Design review: a nanobody against a three-helix bundle dimerization domain-containing protein from Amycolatopsis

The target is a three-helix bundle dimerization domain-containing protein from Amycolatopsis, and the sequence shown may be one domain of it. The binder is a nanobody of 116 residues. Both chains are numbered sequentially from their first residue, so nanobody positions do not follow an antibody numbering scheme.

Target sequence: MTDAHTIGDISSGQLEGRLAALTDRLARSYPAVPPDTVIRLVLNESGRFTYARVRSFVHILVERAARKQLDQRLTRS

Starting nanobody sequence: QVQLVESGGGLVQPGGRLRLSCAASGFTFRLAIMQWYRQSPGTERELVAAINVEKGGTDYGDSVKGRFTISRDNAKTTVYLEMNSLKPEDTATYYCSALDIYGEYWGRGTQVTVSS

Backbone model:
Amino acid sequence: MTDAHTIGDISSGQLEGRLAALTDRLARSYPAVPPDTVIRLVLNESGRFTYARVRSFVHILVERAARKQLDQRLTRS
Amino acid sequence: QVQLVESGGGLVQPGGRLRLSCAASGFTFRLAIMQWYRQSPGTERELVAAINVEKGGTDYGDSVKGRFTISRDNAKTTVYLEMNSLKPEDTATYYCSALDIYGEYWGRGTQVTVSS
């Protein structure tokens, strides 16, 4: 059952759309990272914020967290 | 360590105004989503307002849209909630919260009571 009472006027489907667009942007920004790795990082970071009630801003935090991990991956090469 | 200190609560009459403040420290304020929640006895905490500190974008719960305004002052690392046209239903403990990539943090709350 989908939670229809999310705050911030954003549905679960709209959040999923924002996360898919984020994945595309990250894959383009980090071409040295395999696309499957980018997808997995976005999903992992998204899962960390399932408790957050401010649904309209979750994708912002997911992007920041994912970029931090992707940057760390490149500095280890 | 993270500290969130709310102030500005009190007793006001219906139709009145209050301005809450939340002084923040111990994290990167610019990279946080700052939030105000409220809770009455016997209920779950309700998200009232949120602000993306970096970009200034805001969002509000339906019950307070048009009456409440969230804002921030980056120099003071402080978030405000301006509450206008207060109703008895707004009576609650108001909590400041910070959300960043590391977690969610909470203040101790400040009481707002709207009564005739």
């Amino acid at each position: 059952m989908t939670d229809a009472h999310t705050i911030g006027d954003i549905s679960s489907g709209q959040l999923e759309g924002r996360l898919a667009a984020l994945t595309d942007r990250l894959a383009r920004s980090y071409p040295a990272v395999p696309p499957d790795t980018v997808i997995r990082l976005v999903l992992n970071e998204s899962g960390r914020f399932t408790y957050a009630r401010v649904r309209s801003f979750v994708h912002i935090l997911v992007e920041r967290a994912a970029r931090k991990q992707l940057d760390q991956r490149l500095t280890r090469s | 360590q993270v500290q969130l200190v709310e102030s500005g609560g009190g007793l006001v009459q219906p139709g009145g105004r209050l301005r809450l403040s939340c002084a923040a420290s111990g994290f990167t304020f610019r990279l946080a989503i700052m939030q105000w929640y409220r809770q009455s006895p016997g209920t779950e905490r309700e998200l009232v307002a949120a602000i993306n500190v970096e970009k200034g974008g805001t969002d509000y719960g339906d019950s307070v849209k048009g009456r409440f305004t969230i804002s921030r002052d980056n120099a003071k690392t402080t978030v405000y909630l301006e509450m206008n046209s207060l109703k008895p239903e707004d009576t609650a403990t108001y909590y400041c919260s910070a959300l960043d990539i590391y977690g969610e943090y909470w203040g101790r709350g400040t009481q707002v009571t709207v009564s005739s």

No binding measurement stands behind anything below: the structures and the effects of every change are computed.

The starting design sat on a helical surface of the target, with nearby loops at its edge. The middle of that surface is apolar, built from V54, F57, I60 and L61, and R48, R64 and K68 give it positive charge. In CDR1, the binder's I33 lay against V54, F57 and L61. In CDR2, A50 touched V54 and F57, N52 touched F57, E54 formed a salt bridge with R64, and D59 hydrogen-bonded to S56. In CDR3, the backbone of I101 hydrogen-bonded to R48 while its side chain met R64 and A65, and Y102 hydrogen-bonded to K68. The framework residue L47 covered I7, R53 and V54. This design was the first baseline, meaning the best design so far, on which each round of changes was made.

1. Round 1 made the changes N52A/Y102D in CDR2 and CDR3, and the pair was predicted to improve binding. The smaller A52 kept its contact with the target's F57. At 102 the tyrosine's hydrogen bond to K68 disappeared, and D102 came only loosely near that lysine. Elsewhere, I101 gained contact with L61 and the backbone of R45 bonded to H5, while I33 lost V54. A negative charge close to R48 and K68 may have helped, but the two changes were not separated. The double mutant became the baseline.

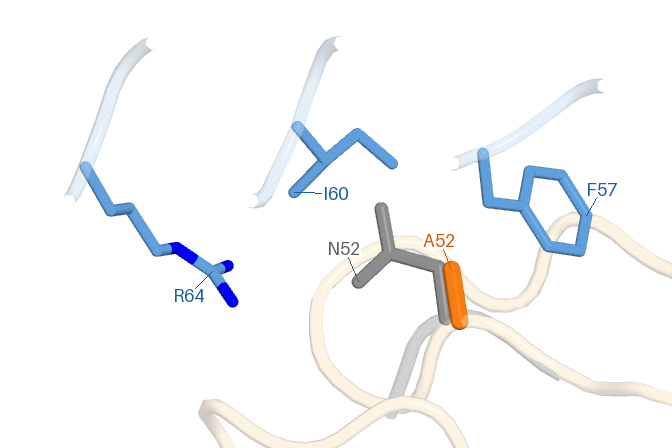
Close-up of N52A, with the old side chain in gray, the new one in orange and the target's F57, I60 and R64 in blue. Only one of the repeated predictions is pictured each time, with dashes for its possible hydrogen bonds; the description keeps to bonds found in a majority of the models.

2. Round 2 tried I33M/A52K, which was predicted to bind far more weakly. In the baseline, I33 rested on the target's F57 and L61, and A52 on F57. With both replaced, the modelling gave no dependable placement of the binder, so new contacts cannot be read. Lysine brings a positive charge to an aromatic, apolar spot, which may be part of the trouble; the share due to methionine is unknown. The baseline stayed.

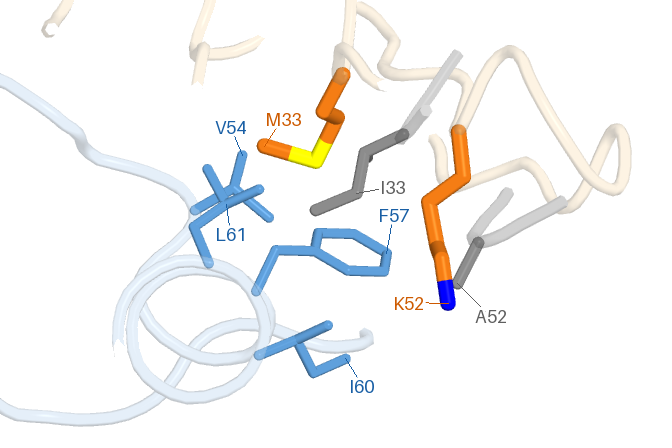
Close-up of I33M and A52K with the target's V54, F57, I60 and L61.

3. Round 3 paired L31I with I101V, and this was predicted to weaken binding greatly. I31 still touched the target's R64, but the backbone hydrogen bond from that position was gone. V101 kept its backbone bond to R48 and its contacts with R64 and A65, yet lost F49 and L61. D59 also came away from F57. Valine is smaller than isoleucine, so thinner apolar cover at 101 is a plausible cause in this setting. The baseline was unchanged.

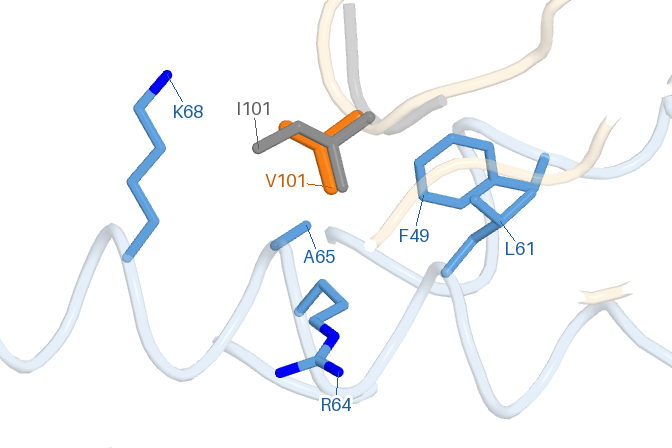
Close-up of I101V with the target's F49, L61, R64, A65 and K68.

4. Round 4 combined Q35M with G57W, and the pair was predicted to impair binding. On paper it gained a good deal: M35 lay on the target's V54, W57 covered F57 and I60, I33 regained V54, and the side chain of D59 hydrogen-bonded to the backbone of G8. In exchange, D59 lost F57, and both L99 and E104 in CDR3 lost Y51. The contacts do not settle why the balance was unfavorable, though the bulk of tryptophan may have disturbed the fit. The baseline was retained.

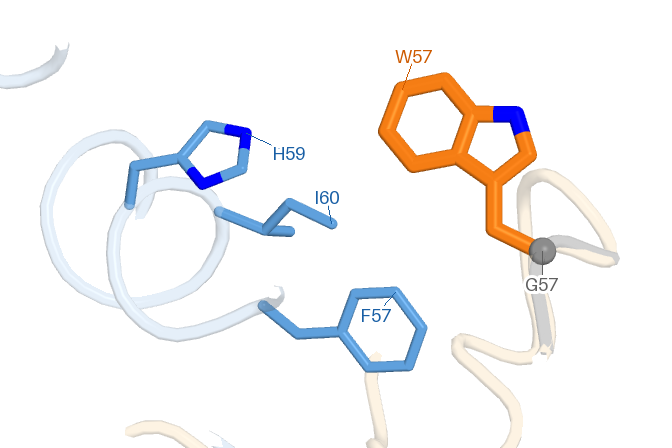
Close-up of G57W with the target's F57, H59 and I60.

5. Round 5 brought together L31I/D59E/I101L, which was predicted to diminish binding by a wide margin. I31 kept its backbone bond to the target's R64 but lost side-chain contact there. E59 held on to S56 and F57 and added I7, G8 and V54. L101 kept F49, R64 and A65 but lost L61 and the backbone bond to R48, while L99 and E104 lost Y51. The missing polar link to R48 may have mattered, since E59 showed no loss of contact. The baseline did not move.

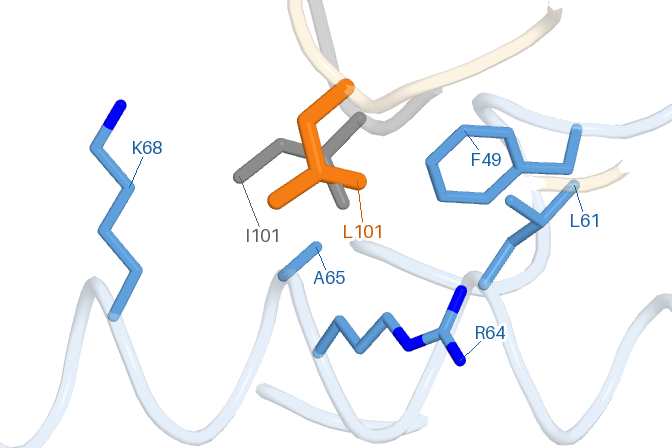
Close-up of I101L with the target's F49, L61, R64, A65 and K68.

6. Round 6 changed two CDR1 residues, L31M/I33F, and was predicted to bind far more weakly. Before the change, L31 bonded through its backbone to the target's R64 and also touched its side chain, while I33 sat against F57 and L61. Afterward no reliable pose emerged. Phenylalanine is bulkier than isoleucine and may not fit in the space that I33 filled, but M31 could have contributed too. The earlier baseline carried on.

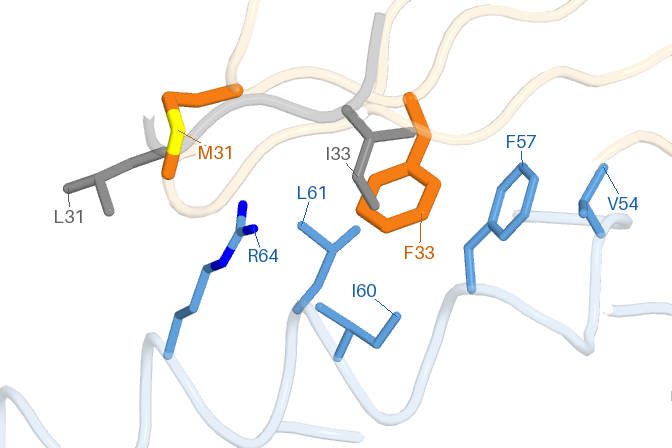
Close-up of I33F and L31M with the target's V54, F57, I60, L61 and R64.

7. Round 7 tested I33R/I101L, and the result was a large predicted loss of binding. I33 had been in apolar contact with the target's F57 and L61; I101 had touched F49, L61, R64 and A65 and bonded to R48 through its backbone. The model could not place the new version with any assurance. An arginine puts positive charge into an apolar contact, near the target's own R64, which is a likely source of strain. Leucine's part stays open. The baseline held.

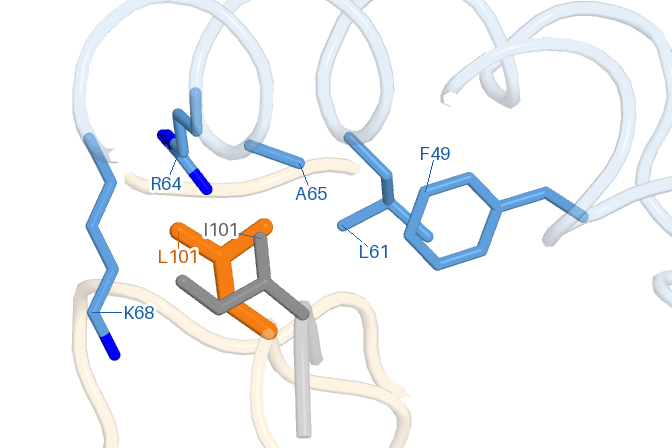
Close-up of I101L, the variant laid onto the earlier design's pose, with the target's F49, L61, R64, A65 and K68.

8. Round 8 introduced A50N/D59Y/G103Q, a trio predicted to weaken binding severely. In the baseline, A50 nestled against the target's V54 and F57, D59 bonded to S56 and touched F57, and G103 made only slight contact with Y51. No trustworthy arrangement was found for the variant. Asparagine is larger and more polar than alanine, a poor match for V54 and F57, although the three changes cannot be told apart. The baseline remained.

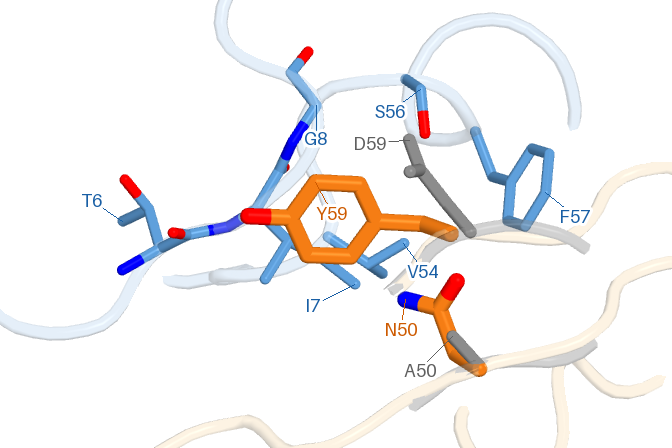
Close-up of D59Y and A50N, the variant laid onto the earlier design's pose, with the target's T6, I7, G8, V54, S56 and F57.

9. Round 9 made L31V/D59L, which was predicted to impair binding strongly. V31 still touched the target's R64 but lost the backbone bond to it. L59 gained contact with G8, D9 and V54 and kept F57, but gave up the hydrogen bond to S56. R45 lost its backbone bond to H5, and A50 lost V54. Leucine's side chain cannot hydrogen-bond, so extra apolar contact may not have paid for the lost polar one. The baseline was kept.

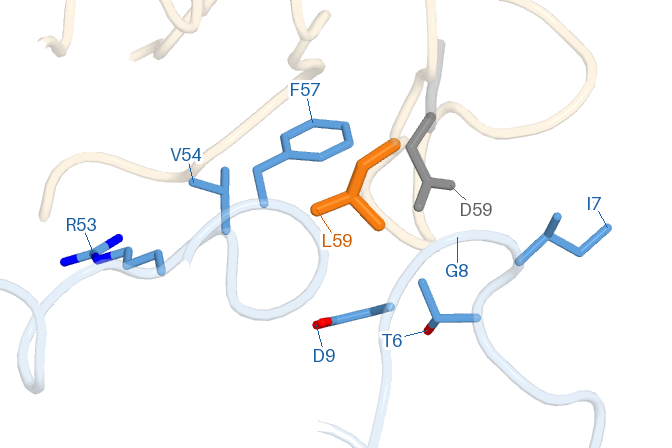
Close-up of D59L with the target's T6, I7, G8, D9, R53, V54 and F57.

10. Round 10 applied L31I/A32V/I101V, and the combination was predicted to bind more tightly. V32 now covered the target's I60, L61 and R64, where A32 had made little contact. V101 kept F49, R64, A65 and the backbone bond to R48 but lost L61, and D102 formed salt bridges with R48 and K68. There were costs: I31 made only light contact with R64, E54 lost its salt bridge to R64, D59 lost F57, and L99 lost L61. Round 3 had tried L31I/I101V on this same baseline without A32V and fared far worse, so A32V made the difference in that setting, probably because valine is the larger apolar side chain. The triple mutant became the new baseline.

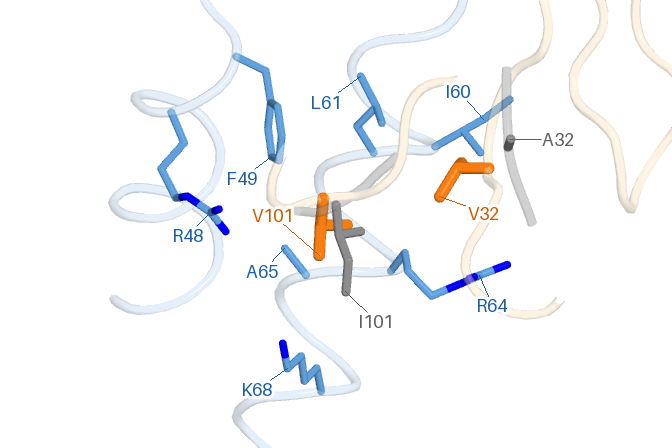
Close-up of I101V and A32V with the target's R48, F49, I60, L61, R64, A65 and K68.

11. Round 11 tried G57L/V101D, and the pair was predicted to diminish binding. L57 reached the target's F57 and I60, and Y37 gained a hydrogen bond to R53. D101 formed salt bridges with R64 and K68 but lost F49, A65 and the backbone bond to R48. V32 let go of I60, and D102 lost its salt bridge to R48. Charge at 101 seems to have been a poor trade for the apolar contact there, though L57 may share the blame. The baseline stood.

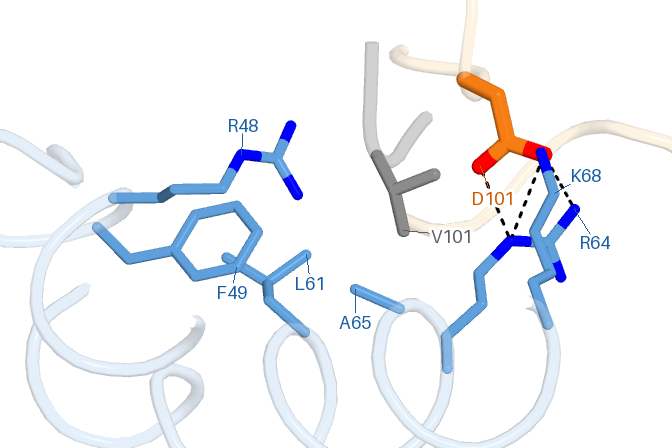
Close-up of V101D with the target's R48, F49, L61, R64, A65 and K68.

12. Round 12 changed two CDR2 residues, A50S/T58F, and was predicted to bind far more weakly. A50 had been lying against the target's V54 and F57, while T58 only grazed F57. The variant's position on the target could not be modelled dependably. Serine is close to alanine in size but adds a polar group facing apolar residues, which may have hurt; the bulky F58 is an equally open suspect. The baseline continued.

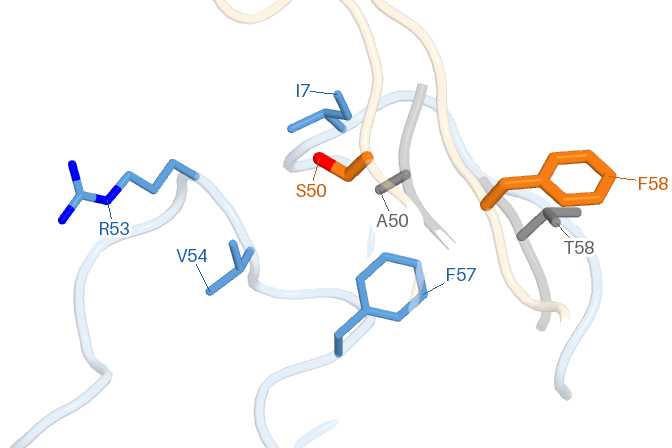
Close-up of A50S and T58F with the target's I7, R53, V54 and F57.

13. Round 13 made I31G/I51P, for which a large loss of binding was predicted. Neither original residue did much at the interface: I31 was lightly in contact with the target's R64, and I51 with F57. The variant had no settled pose. Such small contacts do not explain so large an effect, and the pair was not split. The baseline was left as it was.

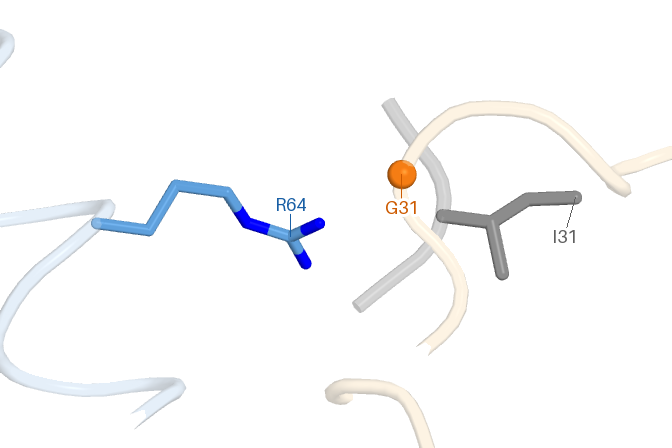
Close-up of I31G with the target's R64.

14. Round 14 placed two aromatics, D59F/V101F, and was predicted to weaken binding greatly. F59 lay on the target's I7, D9 and V54 but lost the hydrogen bond to S56. F101 kept R64, A65 and the backbone bond to R48 but lost F49. Around them, V32 lost I60, R45 its backbone bond to H5, and L47 its contact with R53. Phenylalanine's side chain cannot replace the aspartate's hydrogen bond, one likely reason among several. The baseline persisted.

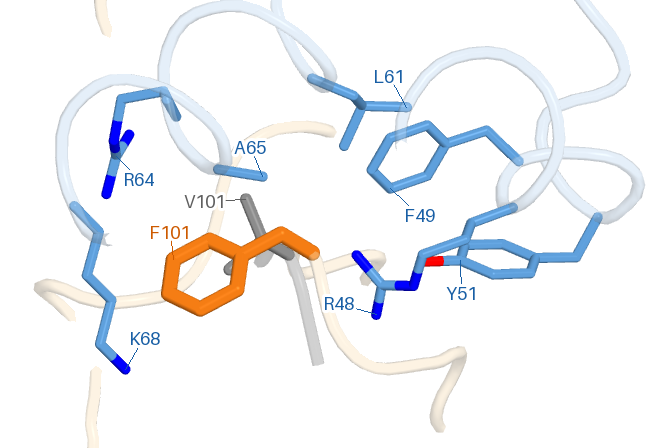
Close-up of V101F with the target's R48, F49, Y51, L61, R64, A65 and K68.

15. Round 15 tried D59F/D102T, which was predicted to impair binding severely. The baseline's D59 hydrogen-bonded to the target's S56, and D102 held salt bridges to R48 and K68. With both aspartates gone, the model no longer docked the binder convincingly. Threonine carries no charge and cannot form those salt bridges, which may account for part of the loss. The baseline was not replaced.

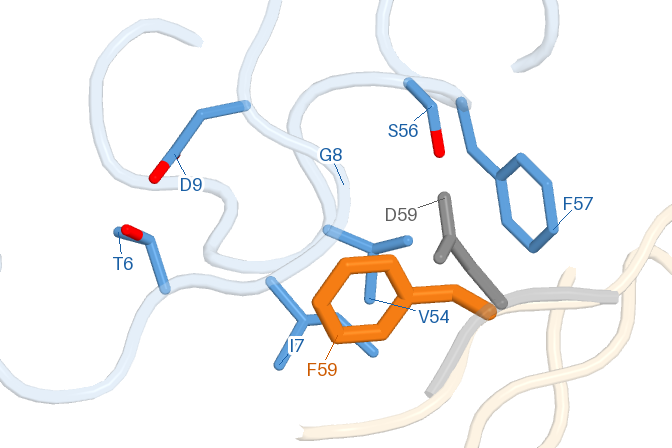
Close-up of D59F, the variant laid onto the earlier design's pose, with the target's T6, I7, G8, D9, V54, S56 and F57.

16. Round 16 combined V32D with V101I, and predicted binding was essentially unchanged. D32 kept the target's I60 and L61 and formed a salt bridge with R64. I101 regained L61, kept its other contacts, and bonded through its backbone to Y51 as well as R48; the backbone of G103 also reached Y51. Against this, D102 lost both its salt bridges. The new charge pairing at 32 may simply have offset the old one at 102. With no gain, the baseline was carried on.

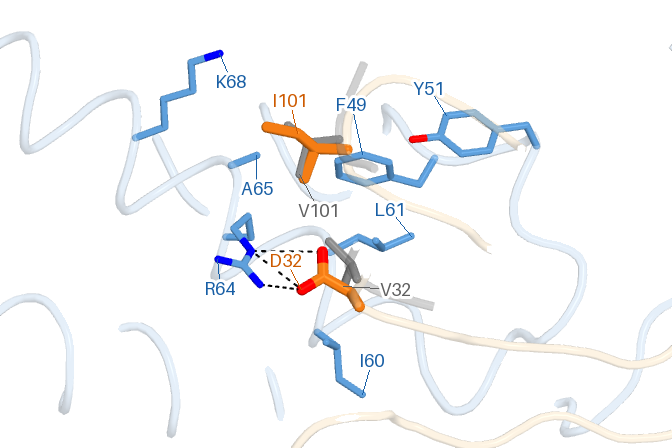
Close-up of V101I and V32D with the target's F49, Y51, I60, L61, R64, A65 and K68.

17. Round 17 changed CDR3 with L99F/D102E, and the pair was predicted to bind far more weakly. F99 made only faint contact with the target's A52 and L61, little more than L99 had made with L61. E102 kept the salt bridge to K68 but lost the one to R48. Glutamate has the same charge as aspartate but is longer, and it may not serve both basic residues from here. F99's effect was not isolated. The baseline survived.

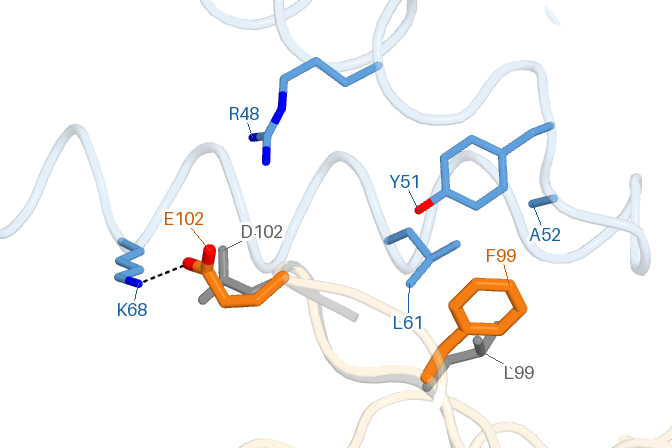
Close-up of D102E and L99F with the target's R48, Y51, A52, L61 and K68.

18. Round 18 made T28V/G57E, and this pair was predicted to strengthen binding. Position 28 had no lasting contact with the target before or after. E57 rested on the target's F57, which G57 had scarcely met, and L99 regained L61. Glutamate's negative charge may also suit a target surface rich in arginine and lysine, though no salt bridge from it was seen, and a role for V28 cannot be excluded. This version became the baseline.

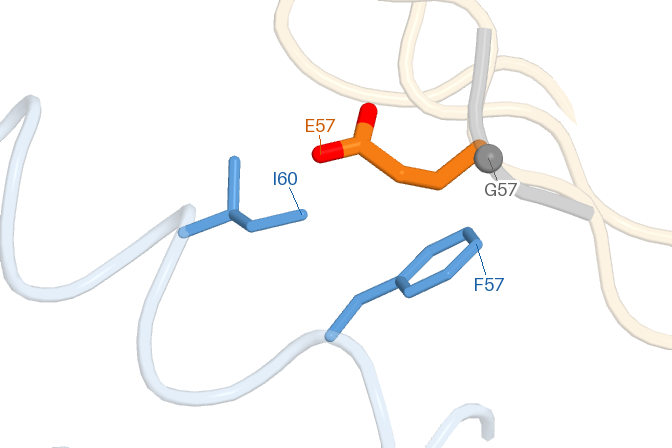
Close-up of G57E with the target's F57 and I60.

19. Round 19 made V32A/E57G, and the two together were predicted to diminish binding greatly. A32 had little hold on the target's L61 and R64, both of which V32 had covered, and G57 lost firm contact with F57. D102 also lost its salt bridge to R48, while I31 gained contact with R64. Two larger side chains were cut back at once, so lost contact area is a reasonable explanation, without showing which mattered more. The baseline stayed in place.

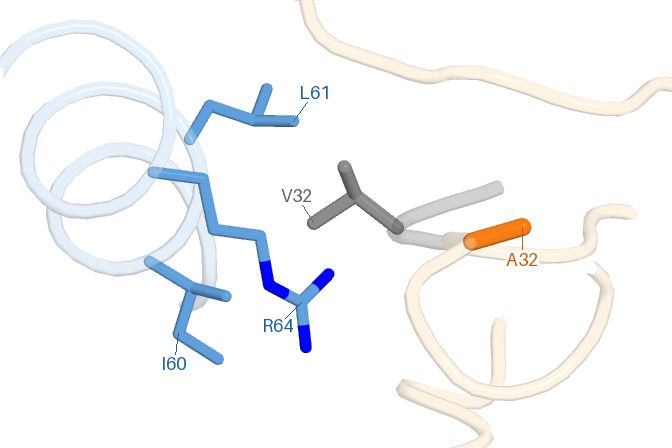
Close-up of V32A with the target's I60, L61 and R64.

The best design overall was therefore the one from round 18, predicted to bind far more tightly than the starting nanobody and modelled in a well-defined pose. It differs from the start by T28V, L31I, A32V, N52A, G57E, I101V and Y102D.

Final nanobody sequence: QVQLVESGGGLVQPGGRLRLSCAASGFVFRIVIMQWYRQSPGTERELVAAIAVEKGETDYGDSVKGRFTISRDNAKTTVYLEMNSLKPEDTATYYCSALDVDGEYWGRGTQVTVSS

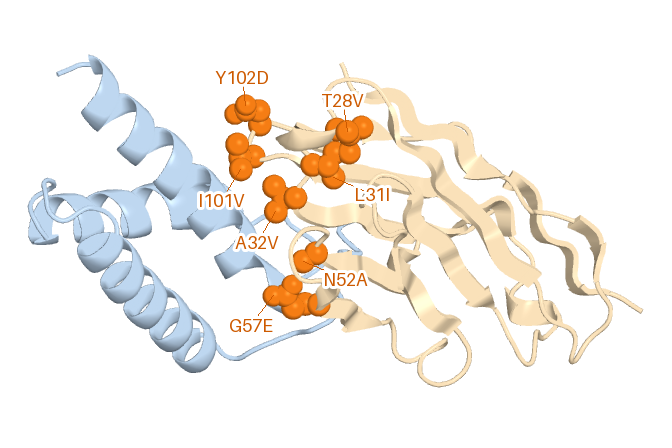
The whole final complex, with the target in pale blue, the binder in pale orange and the side chains that differ from the start as orange spheres.

What this target wants from a binder, as far as the predictions go, is an apolar center flanked by negative charge. For the center, they favor isoleucine at 33, against V54, F57 and L61; methionine, phenylalanine and arginine there all belonged to much weaker pairs. They favor small, apolar alanine at 50, where asparagine and serine fared badly in company with other changes. Alanine also served at 52, while lysine there was part of a large loss. Valine at 32 has the clearest support, and aspartate was tolerated there alongside V101I.

At 101, a valine or isoleucine that keeps its backbone bond to R48 looks best, but valine did well only once V32 was present. Leucine, phenylalanine and aspartate at 101 all appeared in weaker combinations.

For the polar contacts, the predictions favor aspartate at 59, beside S56, and at 102, facing R48 and K68. Every replacement tried at either site came with a large loss, always alongside other changes, and E59 shows that keeping the bond to S56 was not enough by itself. At 57, glutamate did better than glycine, tryptophan or leucine, though never tested alone. L47 touches I7, R53 and V54 in the final model but was never varied, so its importance is untested.

The things to avoid are positive charge beside F57, polar groups at 50, and apolar or aromatic replacements for D59, even when they add contacts.